Substitutions in a minibinder against a 14-3-3 domain-containing protein

The target was a 14-3-3 domain-containing protein from Euteleostomi.

Target sequence: MDKSELVQKAKLAEQAERYDDMAAAMKAVTEGDVELSNEERNLLSVAYKNVVGARRSSWRVVSTTTRNCGFMDLSVLQNLTTNIL

Starting binder: SPELVREIEEVIEEIENLVYEIVRIDPKRYRIYELLAAIEDYAERIDEDDEELQAKFLSYLRRVRRRLRKILKEVLQ

Backbone model:
């Protein structure tokens, strides 16, 4: 999918309030391009700020089953930190 | 431990503010938001009664905060 189609996909996802989809589209734009336009930078920022904000409401309630099955070990979190920072 | 939980929440808030500022200045670092989301998910799932794990997590958070402060200083230059 070329950059133009990814940006349009991100805009449609924003309108649908599907911020996970929006973030995925803008991640793909960033990975394929060294420089981002001001519009692309704004779309990226909006997408990720909403992903972080929505997490509190959707993911806040954690069942014991979810904790046992999907709980991230601290060492995995530390490895992620090394890869990102 | 209520005290450790409070300290964890305070450091996470500082981390959130640092992440927002860093990515505002340098959007190519957007993946730091992915780290923030993982940190918040971990914090919501950690056992309030597991003080040993809480202390290890707080130590980790303080290291992340220190690294983010360094990054912010670098992007401001």
């Amino acid at each position: 999918m070329d950059k133009s189609e990814l940006v349009q996909k991100a805009k449609l996802a924003e309108q649908a309030e599907r911020y996970d989809d929006m973030a995925a589209a803008m991640k793909a734009v960033t990975e394929g391009d060294v420089e981002l336009s001001n519009e692309e930078r704004n779309l990226l920022s909006v997408a990720y700020k909403n992903v972080v904000g929505a997490r509190r409401s959707s993911w806040r309630v954690v069942s014991t089953t979810t904790r046992n099955c999907g709980f991230m070990d601290l060492s995995v979190l530390q490895n992620l930190t090394t890869n990102i920072l | 431990s209520p005290e450790l939980v409070r300290e964890i929440e305070e450091v996470i808030e500082e981390i959130e503010n640092l992440v927002y500022e860093i990515v505002r200045i340098d959007p190519k670092r957007y993946r730091i938001y992915e780290l923030l989301a993982a940190i918040e998910d971990y914090a919501e799932r950690i056992d309030e009664d597991d003080e040993e794990l809480q202390a290890k997590f707080l130590s980790y958070l303080r290291r992340v905060r220190r690294r983010l402060r360094k990054i912010l200083k670098e992007v401001l230059q």

None of these binders was made or assayed, so all structures and binding effects are computed predictions.

1. Y20F and R24W, both in the binder's first helix, were together predicted to boost binding over the starting design. Position 20 lay against target K49 with or without its hydroxyl. R24 had lacked a stable partner, whereas W24 rested on target R41, N42 and S45 and formed a backbone hydrogen bond with R41. The added aromatic surface is a plausible cause, although neither substitution was tried alone. This mutant became the current lead.

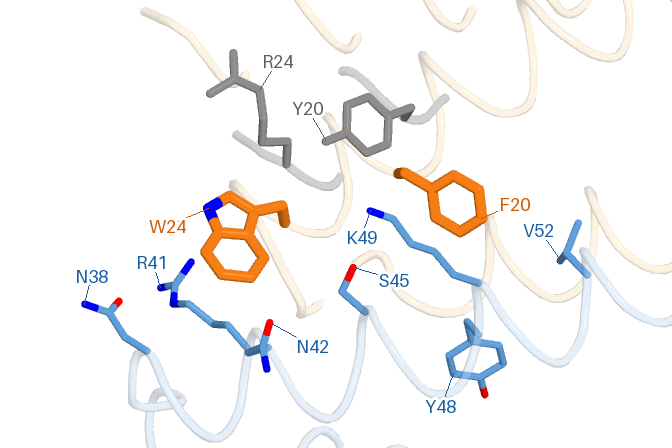
R24W and Y20F near target R41, N42, S45 and K49, with old side chains in gray, new ones in orange and target residues in blue. Only one of the repeated predictions is pictured each time, with dashes for its possible hydrogen bonds; only those that persist from model to model count as bonds in the text.

2. Combining F20R in helix 1 with L35A in helix 2 was predicted to diminish binding, and neither was kept. R20 lost the phenylalanine's contact with target K49, perhaps because both side chains are positive. L35 had reached target L80, T81, I84 and L85, but alanine retained only T81 and I84. Either loss of hydrophobic packing could have been responsible.

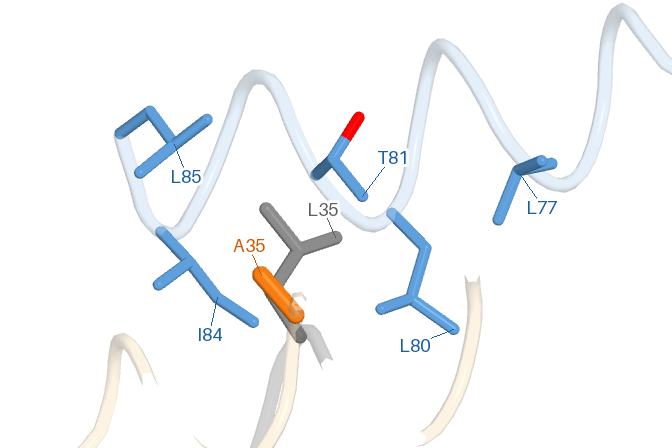
L35A beside target L80, T81, I84 and L85.

3. With I32L and R45N, both in helix 2, predicted binding was essentially unchanged. I32 had packed against target I84 and L85, which leucine only grazed. N45 hydrogen-bonded to target N68 and met F71, where arginine had merely brushed the same loop. Gains and losses may have canceled, and the current lead stayed.

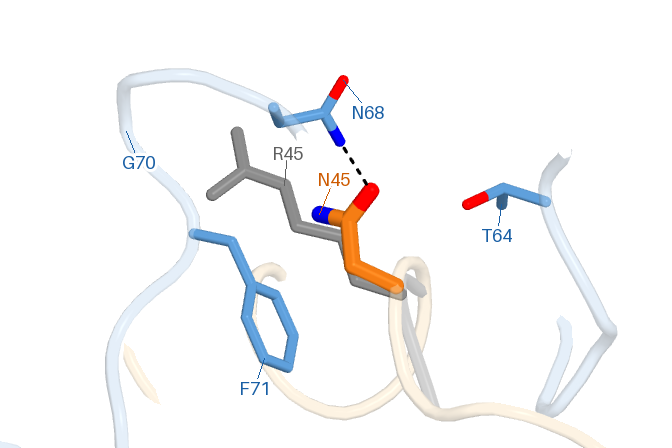
R45N with target N68, G70 and F71.

4. The helix 2 pair R31F and A37T was also predicted to leave binding about the same, and was set aside. F31 made less contact with target I84 than arginine had, so a more hydrophobic side chain did not bring closer packing. T37 sat against target R55 as alanine had, and a salt bridge appeared between binder D41 and R55.

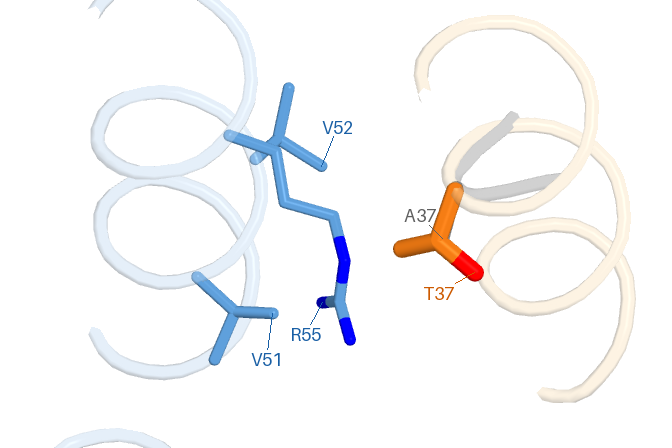
A37T next to target V51, V52 and R55.

5. E40Y, in helix 2, was predicted to boost binding. Glutamate had formed a salt bridge with target R56, while tyrosine lay against R55, R56 and W59. An aromatic ring can pack on both arginine and tryptophan, which probably outweighed the lost charge pair. Binder I8 and I12 also gained contact with W59, and D41 paired with R55, although W24 left target N42. The mutant took over as the current lead.

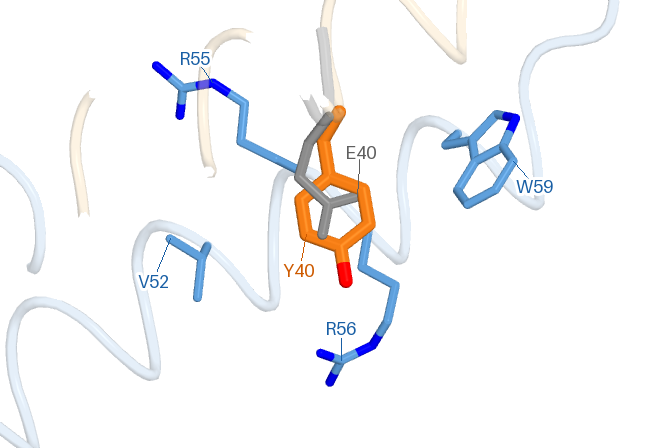
E40Y among target V52, R55, R56 and W59.

6. D47S, in the loop after helix 2, made no appreciable difference to predicted binding. Aspartate had no lasting target contact and serine only skimmed target R67, suggesting that this position contributed little. D47 was retained.

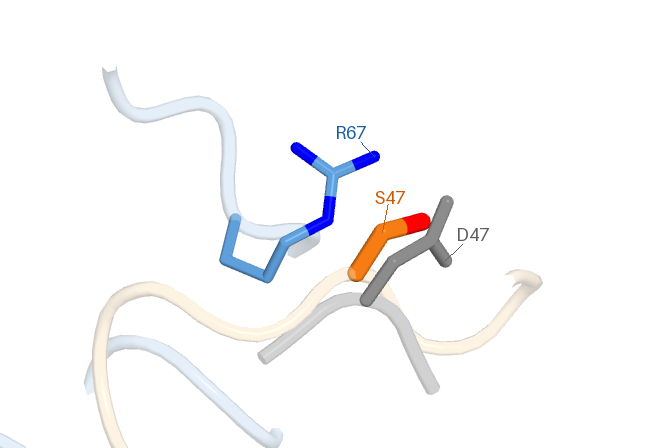
D47S near target R67.

7. In the loop joining helices 1 and 2, P27D was predicted to diminish binding sharply. Proline had nestled against target L36 and R41. Aspartate kept the L36 contact and formed a salt bridge with R41, which looks favorable on paper. Proline's rigid, nonpolar ring may have mattered more, by shaping the turn and sparing it a charge beside a leucine. The substitution was dropped.

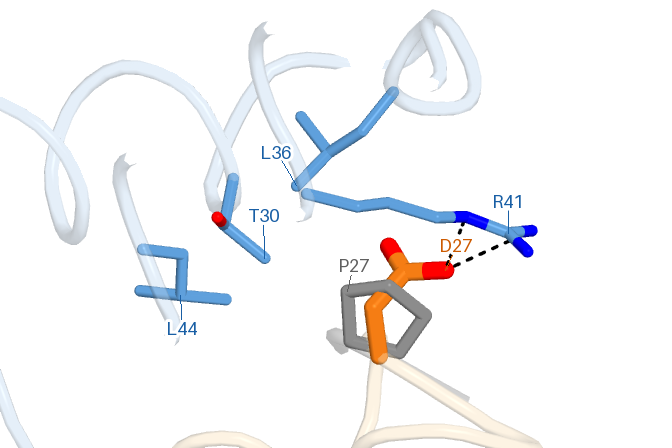
P27D with target T30, L36, R41 and L44.

8. The single substitution L35H in helix 2 was predicted to diminish binding and was not adopted. Histidine still met target L80, T81 and I84 and added a hydrogen bond to T81, but it lost L85, and binder R31 lost I84. As with the earlier alanine, the likely reading is that this largely hydrophobic patch suited leucine better.

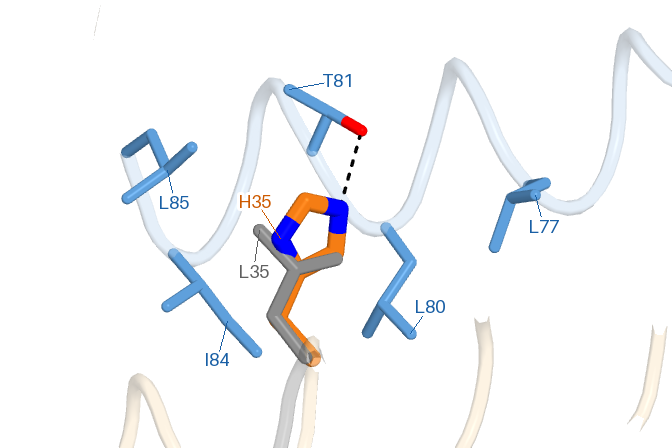
L35H against target L80, T81, I84 and L85.

9. Predicted binding held roughly steady with I8L in helix 1. Isoleucine had touched target W59, whereas leucine had no consistent partner, so that contact seems to have been dispensable on its own. The current lead kept I8.

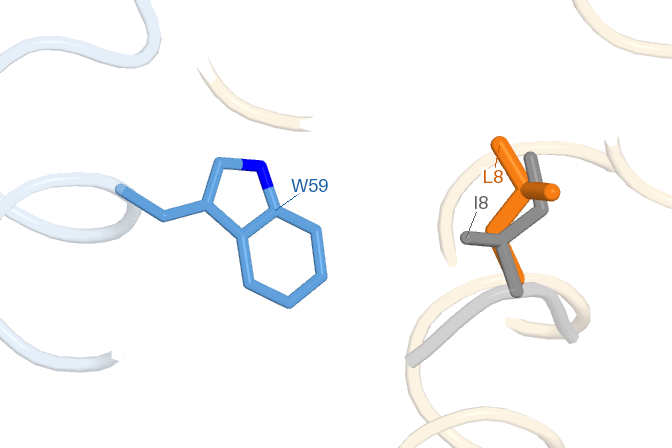
I8L beside target W59.

10. P27G, in the loop after helix 1, was predicted to diminish binding greatly and was discarded. In place of proline's packing on target L36 and R41, glycine made only faint contact with T30, L36 and L44. Since it brought no charge, this result suggests that losing the ring's packing or rigidity was costly in itself.

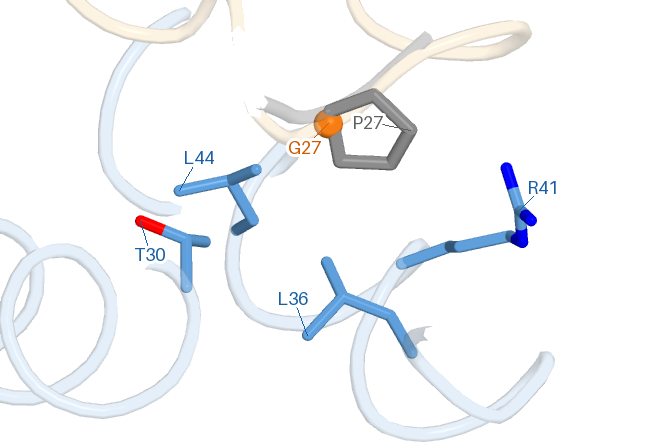
P27G near target T30, L36, R41 and L44.

11. A large drop in predicted binding followed D41Y in helix 2. Aspartate's salt bridge with target R55 gave way to tyrosine packing on M72. Binder I8 also lost target W59, and E44 lost V62. Unlike at position 40, trading an acid for a ring apparently removed a useful charge pair and unsettled nearby packing. D41 stayed.

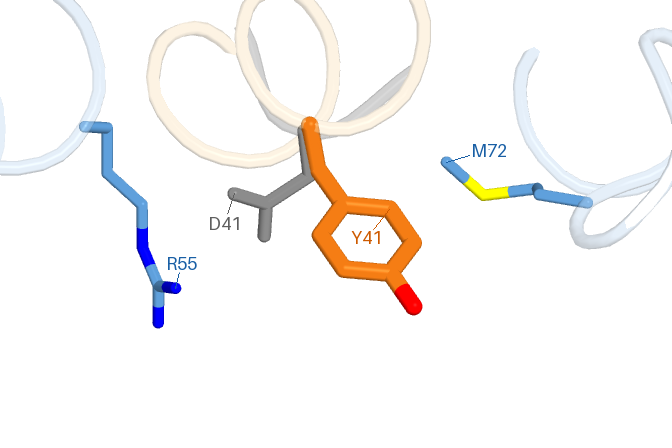
D41Y with target R55 and M72.

12. E44A, further along helix 2, was predicted to have little effect on binding. Alanine gave up glutamate's hydrogen bond to target S58 but still sat against W59 and V62. That bond probably added little, as is common when water can serve as an alternative partner. The mutant was not carried forward.

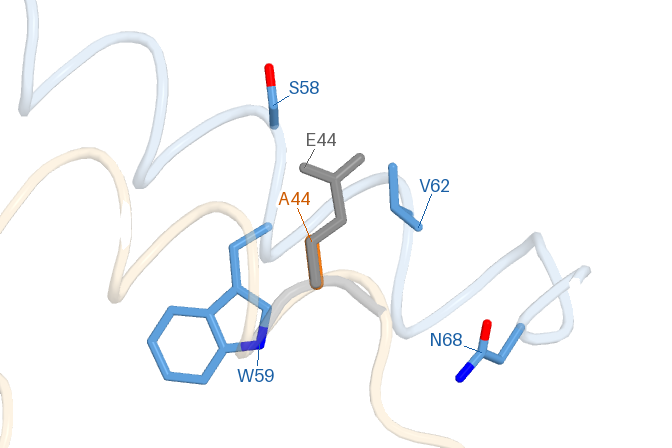
E44A beside target S58, W59 and V62.

13. A37Q in helix 2 was predicted to diminish binding severely. Alanine had lightly touched target V52 and R55, while glutamine reached V51. Binder I12 and Y40 both lost target W59, and I25 lost a backbone hydrogen bond to R41, despite new contacts for E9 and W24. Threonine had been tolerated in the earlier double mutant, so glutamine's length may have shifted the binder. The current lead was unchanged.

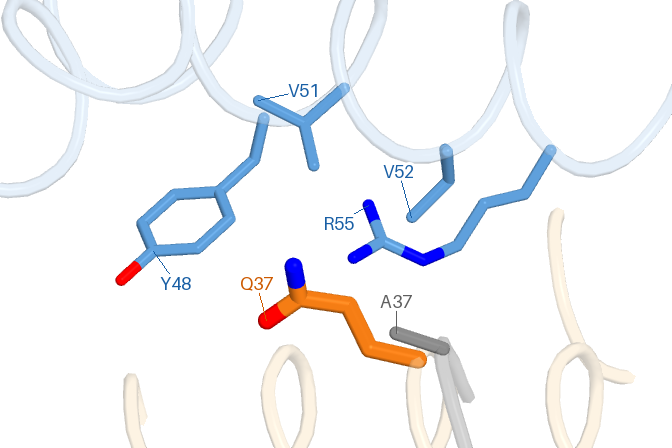
A37Q among target Y48, V51, V52 and R55.

14. Together, F20W in helix 1 and Y30E in helix 2 were predicted to diminish binding greatly, and both were dropped. W20 kept target K49 but lost V52. Y30 had spread across target K27, T30, E31 and Y48 and hydrogen-bonded to E31. Glutamate formed a salt bridge with K27 and a hydrogen bond with Y48, but packed only on K27 and T30. Reduced packing at either position could explain the result.

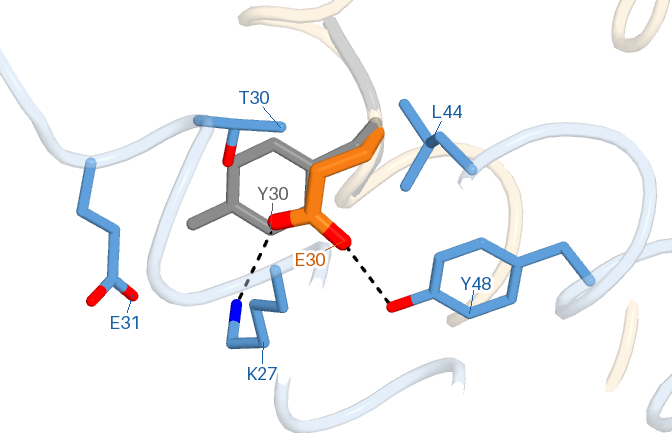
Y30E with target K27, T30, E31 and Y48.

15. The loop substitution P27V was predicted to diminish binding, though less than aspartate or glycine had. Valine preserved the contacts with target L36 and R41 and added L44, but binder W24 lost its packing on R41 and Y30 its packing on E31. Nonpolar bulk seemingly replaced part of proline's contribution without holding the neighbors in the same way. Proline remained.

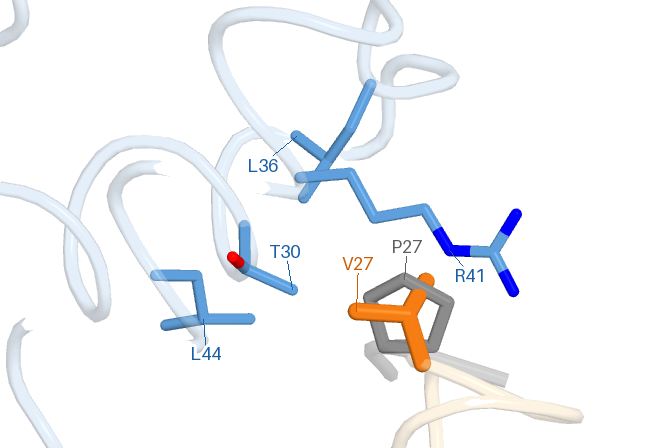
P27V against target L36, R41 and L44.

16. Pairing E34L in helix 2 with V64N in helix 3 was predicted to diminish binding. Leucine gave up glutamate's salt bridge with target K27 and only grazed L80 and I84. Position 64 remained marginal to target T81 and L85, while binder R31 lost I84 and L35 lost L80. The missing salt bridge may have mattered, but asparagine also favors helices poorly, and the two effects were not separated. Neither substitution was kept.

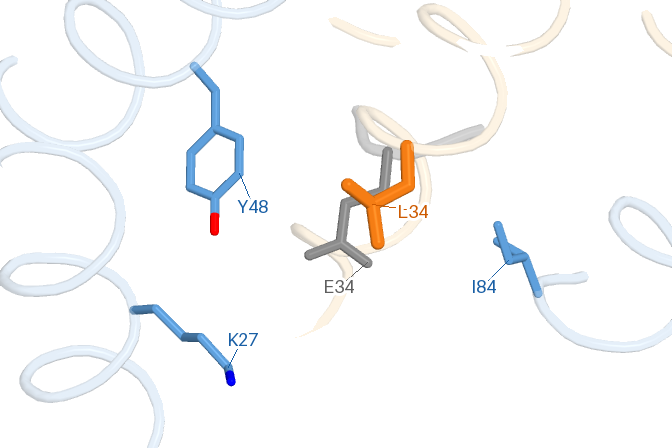
E34L near target K27, Y48 and I84.

17. Y40R and R45L, both in helix 2, were jointly predicted to diminish binding, so the current lead stood. R40 lost tyrosine's packing on target R55 and W59 and put a positive charge close to R56. Binder I8, E9 and I12 all lost W59 too. Position 45 went from brushing the target loop around N68 to brushing S63. The larger contact changes point toward position 40, without proving it responsible.

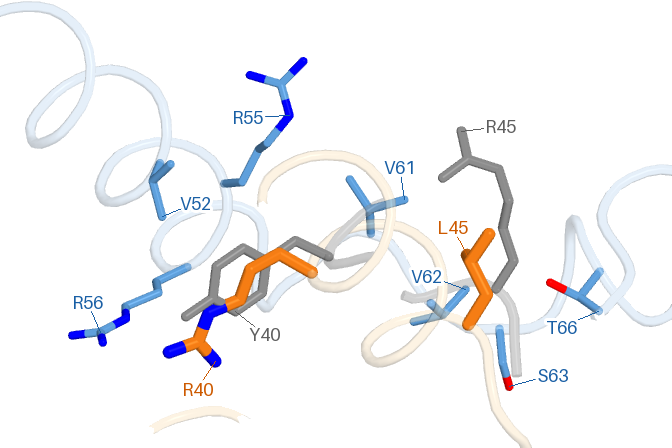
Y40R and R45L with target R55, R56, V62 and S63.

18. V23F in helix 1 was predicted to diminish binding substantially and was not retained. Valine had only just reached target L44, whereas phenylalanine pressed against L44 and S45. Neighboring binder W24 lost its packing on target R41 and S45, and I8 lost W59. The new ring may have gained its contacts by crowding out more useful ones.

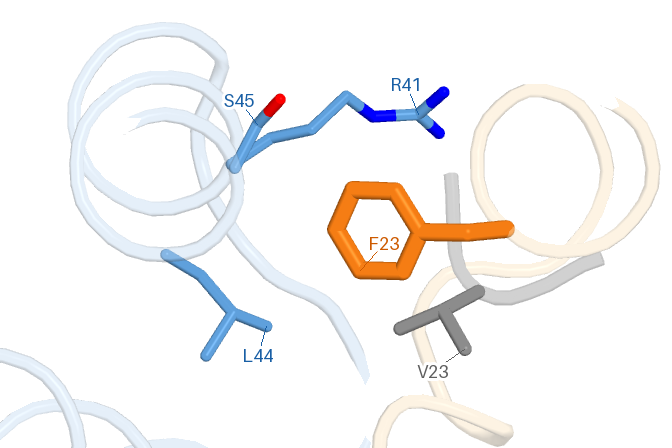
V23F beside target R41, L44 and S45.

19. Y33A in helix 2 was predicted to boost binding and was carried forward. Alanine still touched target Y48, as tyrosine had, and binder F20 and E34 now packed on Y48 as well. W24 exchanged target S45 for N42, while I32 and L68 lost L85. Removing the bulky ring probably let the surrounding binder residues settle around Y48.

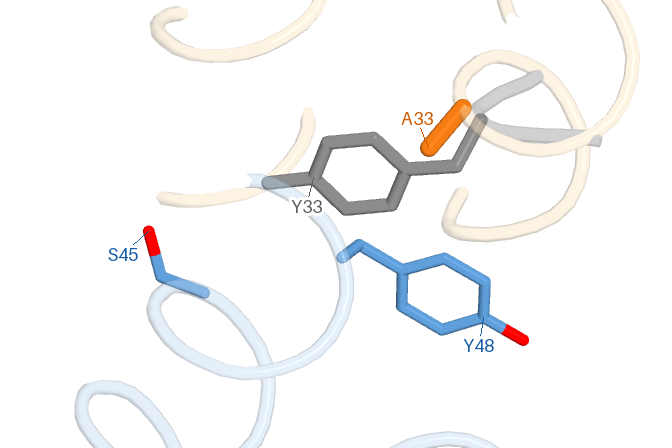
Y33A next to target S45 and Y48.

That mutant was the best design overall, carrying Y20F, R24W, Y33A and E40Y. It was predicted to bind far better than the starting design, with a confidently modelled interface.

Final binder: SPELVREIEEVIEEIENLVFEIVWIDPKRYRIAELLAAIYDYAERIDEDDEELQAKFLSYLRRVRRRLRKILKEVLQ

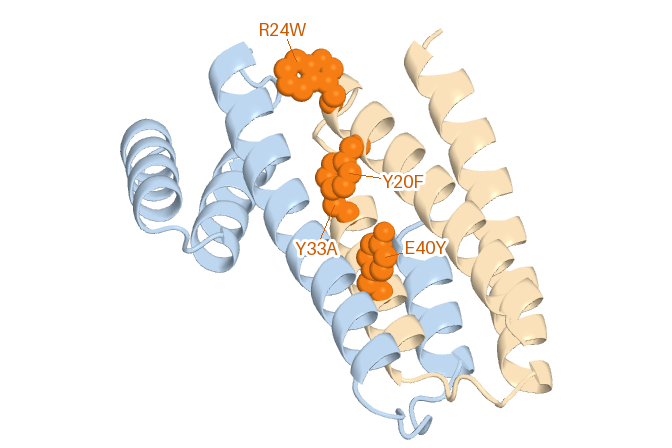
The whole final complex, with the target in pale blue, the binder in pale orange and side chains that differ from the start as orange spheres.

For this target, the predictions favored aromatic side chains that could lie along its arginines and lysines. The clearest case was binder Y40 on target R55, R56 and W59. Binder F20 on target Y48, K49 and V52, W24 on R41 and N42, and Y30 between K27 and Y48 fit that pattern, but were only changed in pairs. Small residues were favored nearby: alanine at binder 33, alanine or possibly threonine at 37, and valine over phenylalanine at 23. Proline at 27 outperformed every replacement tried.

Along the target's last helix, the predictions favored leucine at binder 35, against L80, T81, I84 and L85. Binder I39, Y42 and Y60 covered the adjoining surface around target L77, but were never varied. Among the charge pairs, binder D41 with target R55 had the best support, E34 with K27 was suggestive, and E16 with R56 went untested. Binder positions 8, 44 and 47 tolerated the substitutions tried.

The predictions argued against extra bulk at binder 23, 33 and 37, against trading the fit of P27 or L35 for a polar bond, and, less directly, against positive charges facing target K49 or R56. A new contact was often not enough when neighboring residues lost theirs.